User: The target is a bacterial sensory transduction regulator from Lactobacillales, and the binder is a nanobody. Both chains are numbered sequentially.
Target sequence: MAKGVATMYVSESFETVLKNRELKLDKKDLGNDGIAFLGLYSEEDDEFPFSVVFDDSQDRTDYQITYEGIGNGKDLGLDLFDVLFTINRLNQELVAYYTLLMDPDGELFIRYVGRVTPFETFTLYELLVMGSKIASEVRRTLLELKDENDI
Starting nanobody: QVKLEESGGGSVQAGGSLRLSCAASGHIFGDSAMGWFRQVPGKEREGVARIIPDDGLIWYADSVRDRFTISQDNAKNTVYLQMNSLKLEDTAIYYCTLFRLSRGLTKGGRYVWGQGTQVTVSS

Co-folded model of the target and the binder:
Amino acid sequence: MAKGVATMYVSESFETVLKNRELKLDKKDLGNDGIAFLGLYSEEDDEFPFSVVFDDSQDRTDYQITYEGIGNGKDLGLDLFDVLFTINRLNQELVAYYTLLMDPDGELFIRYVGRVTPFETFTLYELLVMGSKIASEVRRTLLELKDENDI
Amino acid sequence: QVKLEESGGGSVQAGGSLRLSCAASGHIFGDSAMGWFRQVPGKEREGVARIIPDDGLIWYADSVRDRFTISQDNAKNTVYLQMNSLKLEDTAIYYCTLFRLSRGLTKGGRYVWGQGTQVTVSS
Repeated sequence: MAKGVATMYVSESFETVLKNRELKLDKKDLGNDGIAFLGLYSEEDDEFPFSVVFDDSQDRTDYQITYEGIGNGKDLGLDLFDVLFTINRLNQELVAYYTLLMDPDGELFIRYVGRVTPFETFTLYELLVMGSKIASEVRRTLLELKDENDI
Repeated sequence: QVKLEESGGGSVQAGGSLRLSCAASGHIFGDSAMGWFRQVPGKEREGVARIIPDDGLIWYADSVRDRFTISQDNAKNTVYLQMNSLKLEDTAIYYCTLFRLSRGLTKGGRYVWGQGTQVTVSS
């Protein structure tokens, strides 16, 4: 076969998609083929961070999308068991392709880990847009849960 | 509306046993967790034992592990807490709880609390 892999990096292909959609993200070189795109998503009057990080290449490239500002599991007015029960059910019913996770400090975030080629970065953009909607819905659900359980 | 009917409390000497029951009325199970919290007056409530009826998953606080057993009778919408080898520090008001998430996840979950059952352990 005379054809090789694509001539551009996945991150450059993704950046072209972003430009075509008029979405401006802060690009950072992380070294060792690491590239990050940083942005904000909105919930009512507040803004929260998200990121797309690549182990960049001109071929199949691993990436992750992270949406933060979801909430804190320690602030829900729930016992830890019920926090974990809630997270498990939200993963079953609400977050679709993403996974809802809690770090040791109780901070909640959603994350997607995937793999794409330079020819498929529009699919990544679709996941990104979906992620912002999912993050907002999870945040709202957790706020309603907290309001109902504060005595 | 789900309501919780509690029974089985009382006084017992250290080393004795008691069995608590909690019957739920109304539409329950599925996306729910049941169990007990306890509270010593002036202190915060603490979880004692939990069960997820559909999954059969069970959790115990370290202070009661190997002495207390939670179980269920799904036909009667009832959970039981068998409390063995009771200690003075087990004296508290025990609250049956149900925590339920709304199907479809457009609403959050909430605790439903029983009225509480006194357990008193004496030497």
The structures and binding effects discussed here are all computed estimates, and only experiments could confirm them. On the starting design, what does the variant W59→F/L105→I/R110→K do?

Reply: Predicted binding is essentially unchanged, so the starting design stays the working design. W59, in CDR2, lies against the target's F81, and F59 does the same with a smaller aromatic ring. In CDR3, L105 rests on the target's L90 and E93, whereas I105 makes only light contact with L94 and T141. R110, also in CDR3, lightly touches E148 and N149, and K110 keeps both contacts along with the positive charge. The likely reason for so little change is that every substitution keeps the character of the side chain it replaces.

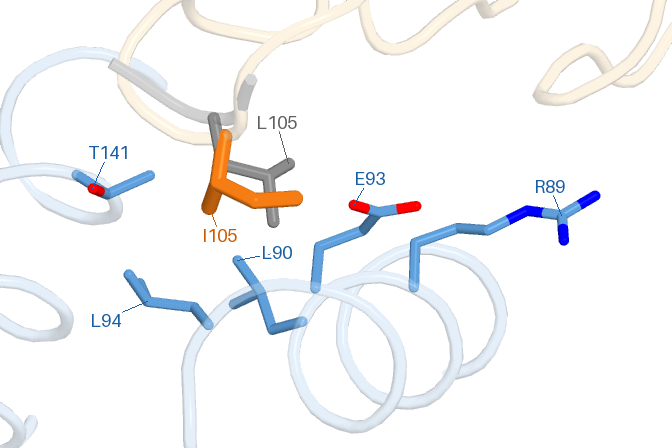
Close-up of L105→I, with the old side chain in gray, the new one in orange and target residues R89, L90, E93, L94 and T141 in blue. Each close-up shows one of several predicted models, with close polar atoms joined by dashes; the description keeps to bonds found in a majority of the models.

User: Still on the starting design, how does R50→Y/T106→Y/R110→N fare?

Reply: This variant ranks worse, and none of it is kept. In the working design, R50 in CDR2 pairs its positive charge with the target's D82 and also lies on F81. The two CDR3 residues do less: T106 grazes E137 and E144, and R110 grazes E148 and N149. The model finds no reliable placement for the variant, so its new contacts can't be read. A plausible reason is lost charge, since tyrosine and asparagine are both neutral and this part of the target is rich in acids. The three substitutions come together, so the loss can't be assigned to one.

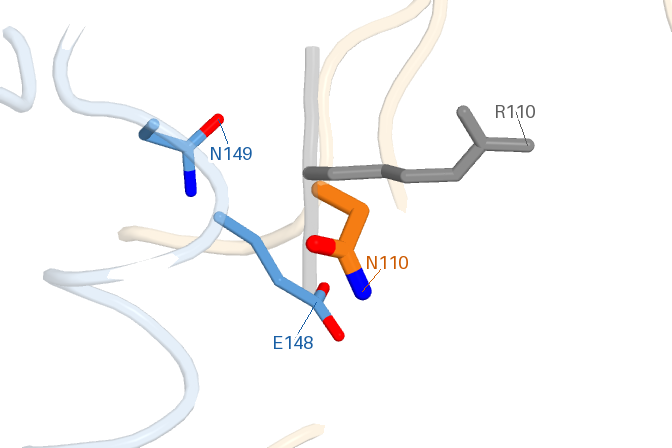
Close-up of R110→N, with the variant laid onto the earlier design's pose and target residues E148 and N149 drawn.

User: What about F99→Y/G108→Q/R110→E, again on the starting design?

Reply: The predicted effect is negative, and the working design stands. F99, in CDR3, is buried among the target's L78, D82, F85 and L145. G108 and R110, further along the same loop, make light contact with L145 and E148, and with E148 and N149, respectively. The variant has no dependable modelled pose. One inference is that E110 puts a negative charge where R110 had sat near the target's E148, though Y99 and Q108 could contribute too.

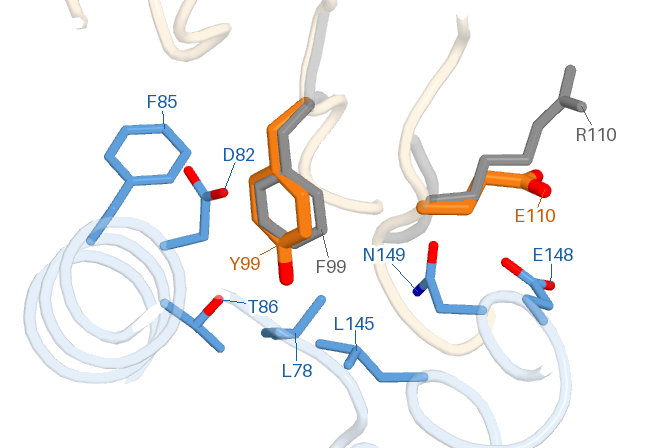
Close-up of F99→Y and R110→E, with the variant laid onto the earlier design's pose and target residues L78, D82, F85, T86, L145, E148 and N149 drawn.

User: And D31→F/A33→G/L101→Y on that same design?

Reply: It ranks lower, so the working design doesn't change. D31, in CDR1, forms a salt bridge with the target's R89. Its neighbor A33 lightly touches F81, D82 and F85, while L101 in CDR3 rests on F85, T86 and R89. The computed structure of the variant is too uncertain to show what replaces these contacts. Phenylalanine has no charge to offer R89, which may explain part of the loss, but the other two substitutions aren't separated from it.

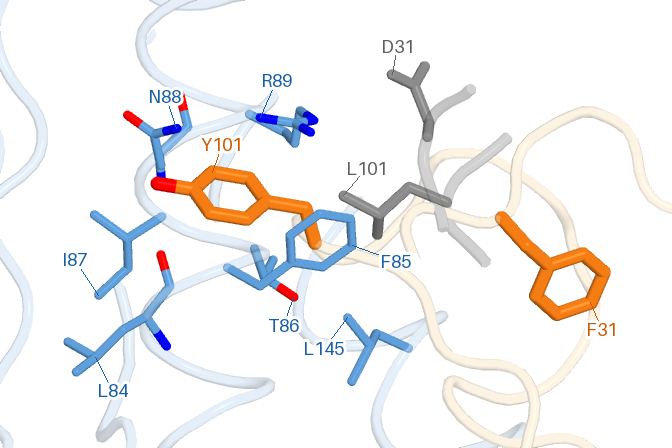
Close-up of D31→F and L101→Y, with the variant laid onto the earlier design's pose and target residues L84, F85, T86, I87, N88, R89 and L145 drawn.

User: Now S32→D/Y111→T. What is predicted?

Reply: Binding is predicted to be reduced, and neither substitution is carried forward. S32, in CDR1, makes only slight contact with the target's F85. Y111, in CDR3, does far more: it lies on L78, D82 and N149, its side chain hydrogen-bonds to D82 and to the backbone of D79, and its own backbone hydrogen-bonds to N149. No trustworthy pose emerges for the variant. Threonine is much smaller than tyrosine, so it probably can't cover the same surface, though S32→D may also matter.

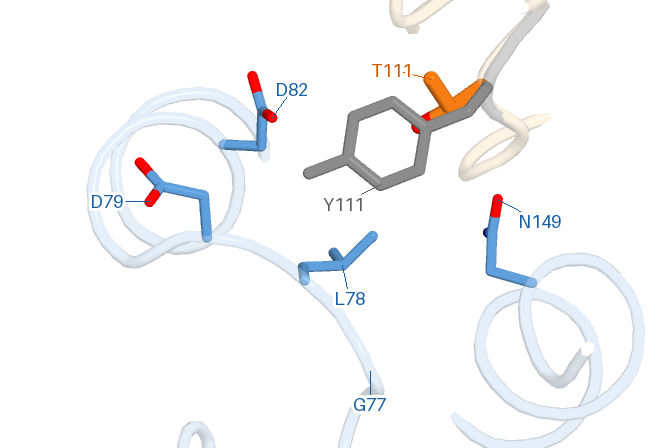
Close-up of Y111→T, with the variant laid onto the earlier design's pose and target residues G77, L78, D79, D82 and N149 drawn.

User: Take the starting design again, with A33→V/W59→F/R110→K.

Reply: This variant ranks better and becomes the working design, carrying V33, F59 and K110. In CDR1, A33 only brushed the target's F81, D82 and F85, whereas V33 sits firmly against F81 and F85. F59 still covers F81, and K110 still lightly touches E148 and N149. L105 loses its contact with L90. The extra nonpolar bulk of valine probably suits the two phenylalanines. W59→F/R110→K brought no gain alongside L105→I, which points toward A33→V without isolating it.

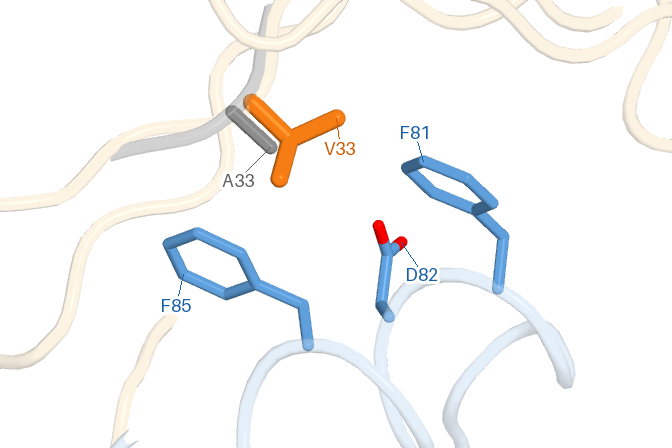
Close-up of A33→V, with target residues F81, D82 and F85 drawn.

User: On this new working design, what does L57→V/F59→L do?

Reply: It ranks worse, and the working design keeps L57 and F59. Both residues are in CDR2 and both lie on the target's F81. V57 is left with only a light touch on that ring, while L59 still rests against it. The likely cause is thinner nonpolar cover over F81, since valine is shorter than leucine and leucine lacks phenylalanine's aromatic ring. The pair doesn't show which substitution costs more.

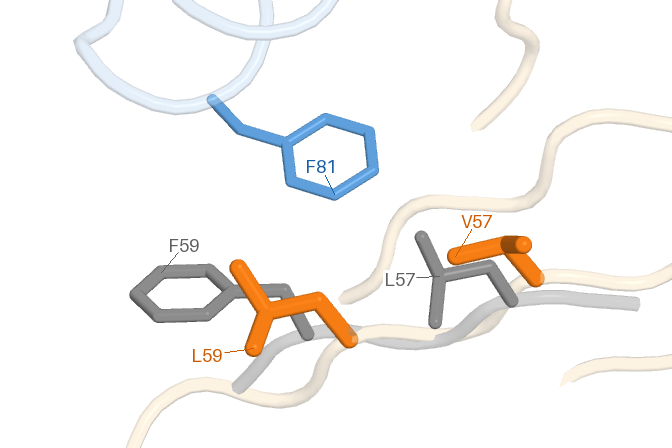
Close-up of L57→V and F59→L, with target residue F81 drawn.

User: How about D31→I/R50→Y?

Reply: Predicted binding is strongly reduced, and the working design is retained. D31 pairs with the target's R89, and R50 pairs with D82 while also covering F81. The variant has no reliable modelled placement. Isoleucine and tyrosine are both uncharged, so the two salt bridges can't form, which is a reasonable explanation for the size of the drop. R50→Y was also part of an earlier variant that ranked worse, again in company.

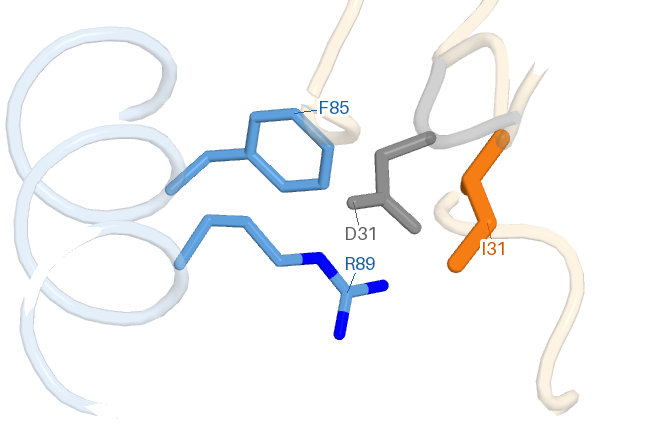
Close-up of D31→I, with the variant laid onto the earlier design's pose and target residues F85 and R89 drawn.

User: Next, L105→I/Y111→K on the working design.

Reply: Predicted binding is improved, so I105 and K111 join the working design. Y111 had rested on the target's L78 and D82 and hydrogen-bonded to D82 and the backbone of D79. K111 still covers L78, keeps the backbone hydrogen bond to N149, and forms salt bridges with both D79 and D82. I105 now reaches R89, L90 and E93, where L105 had met only E93. Elsewhere, R50 gains a salt bridge with D79 and F99 gains contact with L145, while L57 loses F81. A positive charge facing two acids is the likeliest benefit, though I105 may share in it.

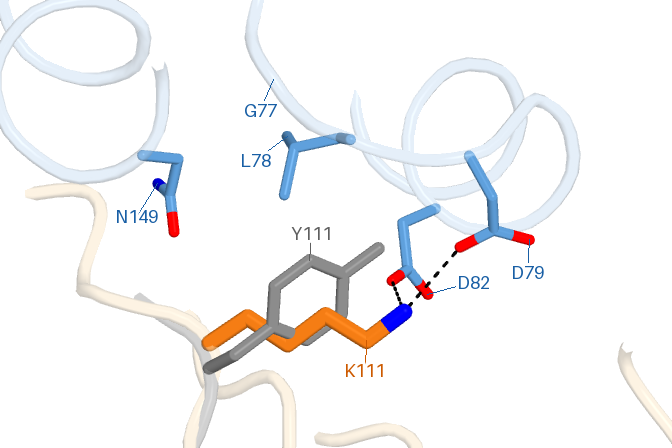
Close-up of Y111→K, with target residues G77, L78, D79, D82 and N149 drawn.

User: Does I105→P/K111→R change the ranking?

Reply: Yes, it ranks far lower, and I105 and K111 stay. R111 keeps the salt bridges with the target's D79 and D82 and the backbone hydrogen bond to N149, but no longer covers L78. P105 has no lasting contact with the target, where I105 had met R89, L90 and E93. Because the charge pairs survive, the loss more likely comes from the missing nonpolar contacts, and proline may also stiffen the loop. The two effects aren't separated.

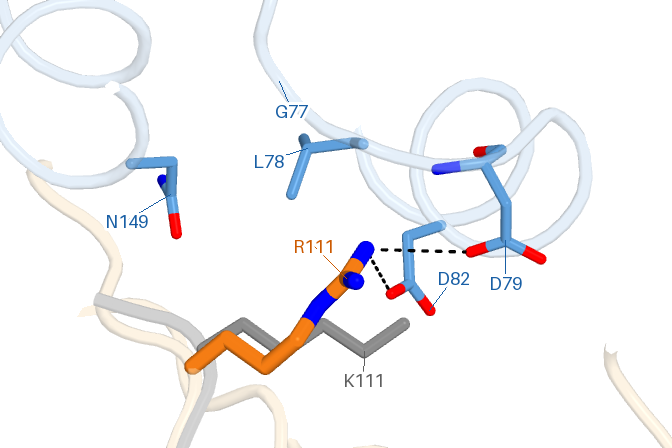
Close-up of K111→R, with target residues G77, L78, D79, D82 and N149 drawn.

User: Then D31→T/F99→M?

Reply: The predicted effect is strongly negative, and the working design is unchanged. D31 holds the target's R89 through a salt bridge, even with the like charge of E93 close by. F99 fills the space among L78, D82, F85 and L145. No pose of the variant can be relied on. Threonine is neutral and can't replace the charge pair, while methionine is nonpolar but not aromatic. Either change could be responsible.

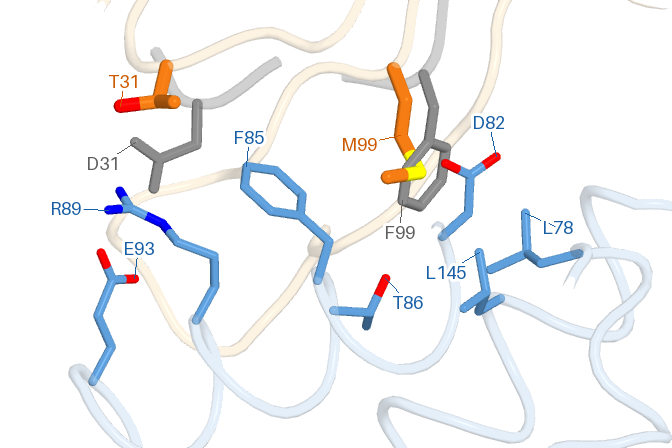
Close-up of D31→T and F99→M, with target residues L78, D82, F85, T86, R89, E93 and L145 drawn.

User: What is the effect of F59→L/L101→I/T106→S?

Reply: This one ranks much worse, so nothing carries over. F59 lies on the target's F81, L101 rests on F85 and R89, and T106 lightly touches T141 and E144. The model gives no clear position for the replacements. All three are conservative, and the contacts don't explain so large a drop. At most, the smaller side chains at 59 and 106 may fill their sites less well.

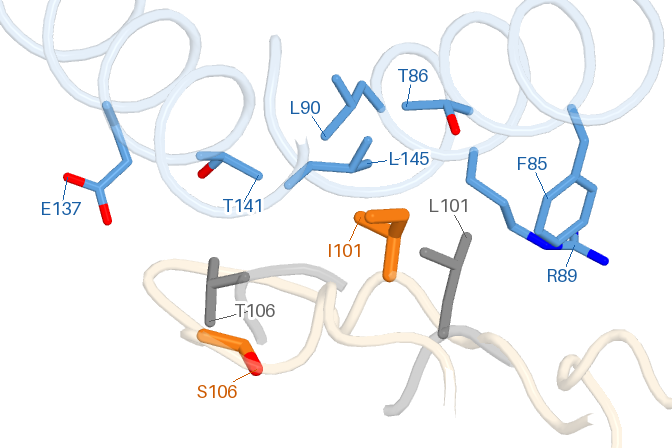
Close-up of L101→I and T106→S, with target residues F85, T86, R89, L90, E137, T141 and L145 drawn.

User: And G104→S/G109→S/K111→I, all in CDR3?

Reply: It ranks worse, and the working design holds. Here the nanobody is modelled in a different pose on the target. The backbones of S104 and S109 hydrogen-bond to Q64, and I111 sits against P49 and E68, with a backbone hydrogen bond to E68. In the working design, G104 grazes E93, G109's backbone bonds to N149, and K111 pairs with D79 and D82. Isoleucine can't make those charge pairs, which may help explain why the original site is abandoned, but the serines could contribute.

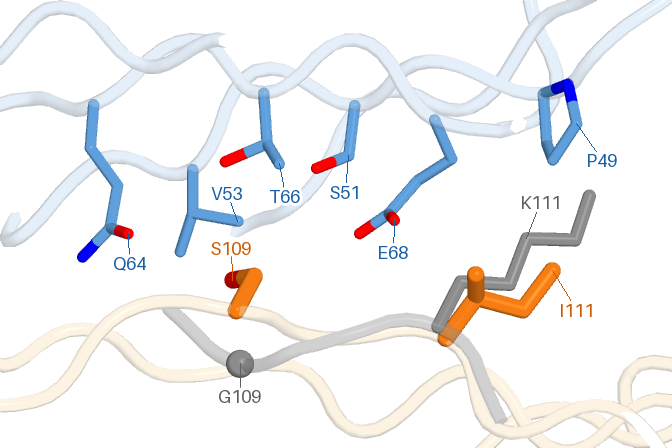
Close-up of G109→S and K111→I, with the old binder laid onto the new pose and target residues P49, S51, V53, Q64, T66 and E68 drawn.

User: Consider D31→L/F59→Y/L101→I.

Reply: Predicted binding falls sharply, and all three original residues remain. D31 pairs with the target's R89, F59 covers F81, and L101 rests on F85 and R89. The variant's pose is too uncertain to compare contacts. The clearest chemical loss is the negative charge at position 31, since leucine can't pair with R89. F59→Y and L101→I may add to it.

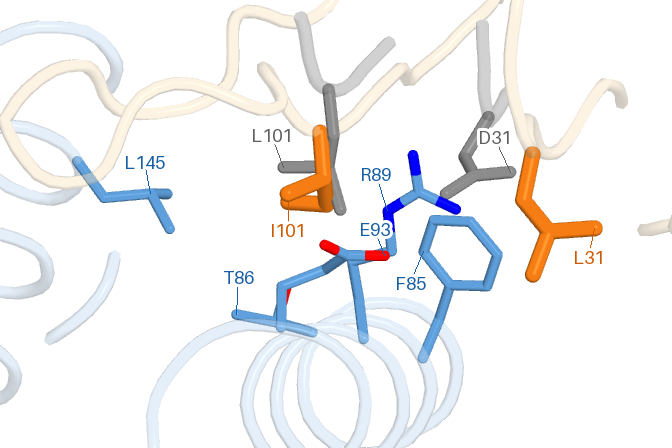
Close-up of D31→L and L101→I, with target residues F85, T86, R89, E93 and L145 drawn.

User: What about V33→P/L101→F?

Reply: It ranks far worse, leaving V33 and L101 in place. V33 lies against the target's F81 and F85, and L101 against F85 and R89. No settled pose is predicted for the variant. Proline restricts the backbone, which may disturb CDR1, while phenylalanine is bulkier than leucine and may not fit the space at 101. Which matters more is open.

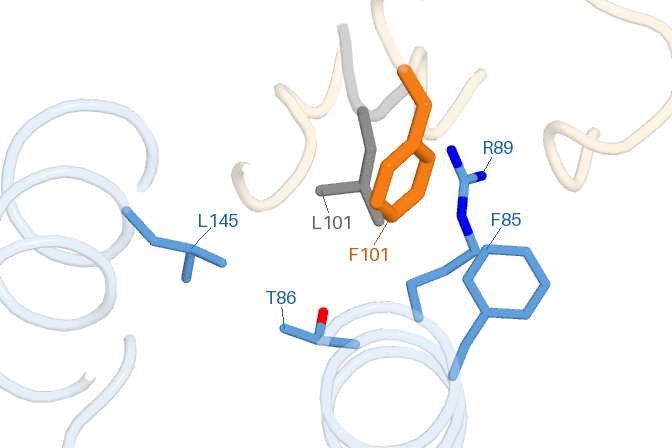
Close-up of L101→F, with target residues F85, T86, R89 and L145 drawn.

User: And R103→K/G104→D on the working design?

Reply: This variant ranks far better, and K103 and D104 are carried forward. The direct contacts don't explain why. Neither R103 nor K103 has a lasting contact with the target, and D104 loses the light touch G104 had on E93. The gains lie nearby in CDR3: T106 now rests on L94 and E137, and G109's backbone adds a hydrogen bond to E148. The pair may help the loop settle into a better shape, but that is a tentative inference.

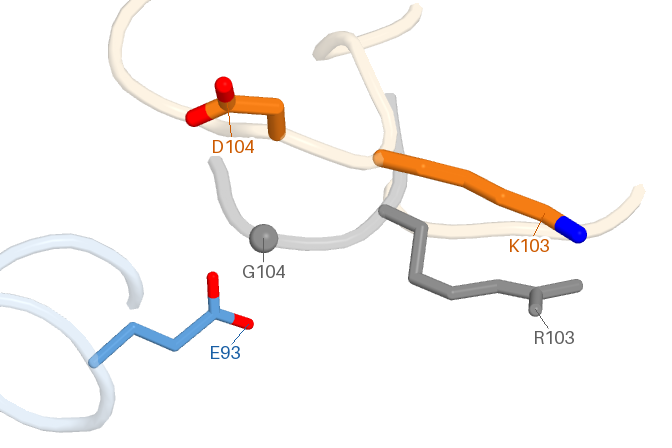
Close-up of R103→K and G104→D, with target residue E93 drawn.

User: Which design stands at the end?

Reply: The last working design is the best overall, and it ranks far better than the start. It carries A33→V, W59→F, R103→K, G104→D, L105→I, R110→K and Y111→K.
Final nanobody: QVKLEESGGGSVQAGGSLRLSCAASGHIFGDSVMGWFRQVPGKEREGVARIIPDDGLIFYADSVRDRFTISQDNAKNTVYLQMNSLKLEDTAIYYCTLFRLSKDITKGGKKVWGQGTQVTVSS

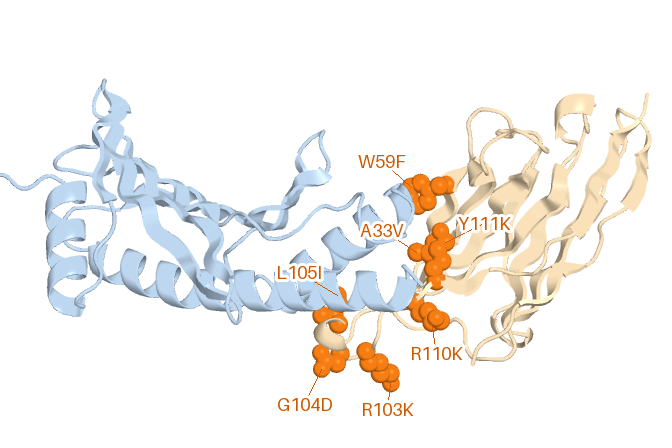
The whole final complex, with the target in pale blue, the binder in pale orange and the side chains that differ from the start as orange spheres.

User: So what does this target want from a binder?

Reply: The predictions favor nonpolar side chains set among matched charges. The target offers a greasy surface around F81, F85, L78 and L145, bordered by the acids D79 and D82 and the base R89.

For the acids, the binder needs positive charge at 50 and 111. R50 pairs with D79 and D82, and both variants with Y50 rank lower. At 111, lysine does best: it joins charge to cover over L78. Threonine and isoleucine rank lower, as does arginine, though arginine came with a proline at 105.

For R89, keep D31. Phenylalanine, isoleucine, threonine and leucine there all appear in variants that rank lower, always with other substitutions. D55 also pairs with R89 in the final design, but it was never varied.

For the greasy surface, the predictions favor valine at 33, phenylalanine at 59 and 99, and leucine at 101. Glycine or proline at 33, leucine or tyrosine at 59, tyrosine or methionine at 99, and tyrosine, isoleucine or phenylalanine at 101 all sit in lower-ranked variants. Isoleucine serves at 105, where proline is best avoided.

Near E148, K110 is tolerated, while asparagine and glutamate appear only in variants that rank lower. K103 and D104 are worth keeping as a pair, though their benefit isn't explained by direct contact. Because nearly every variant combines substitutions, these are preferences to test one at a time, not settled rules.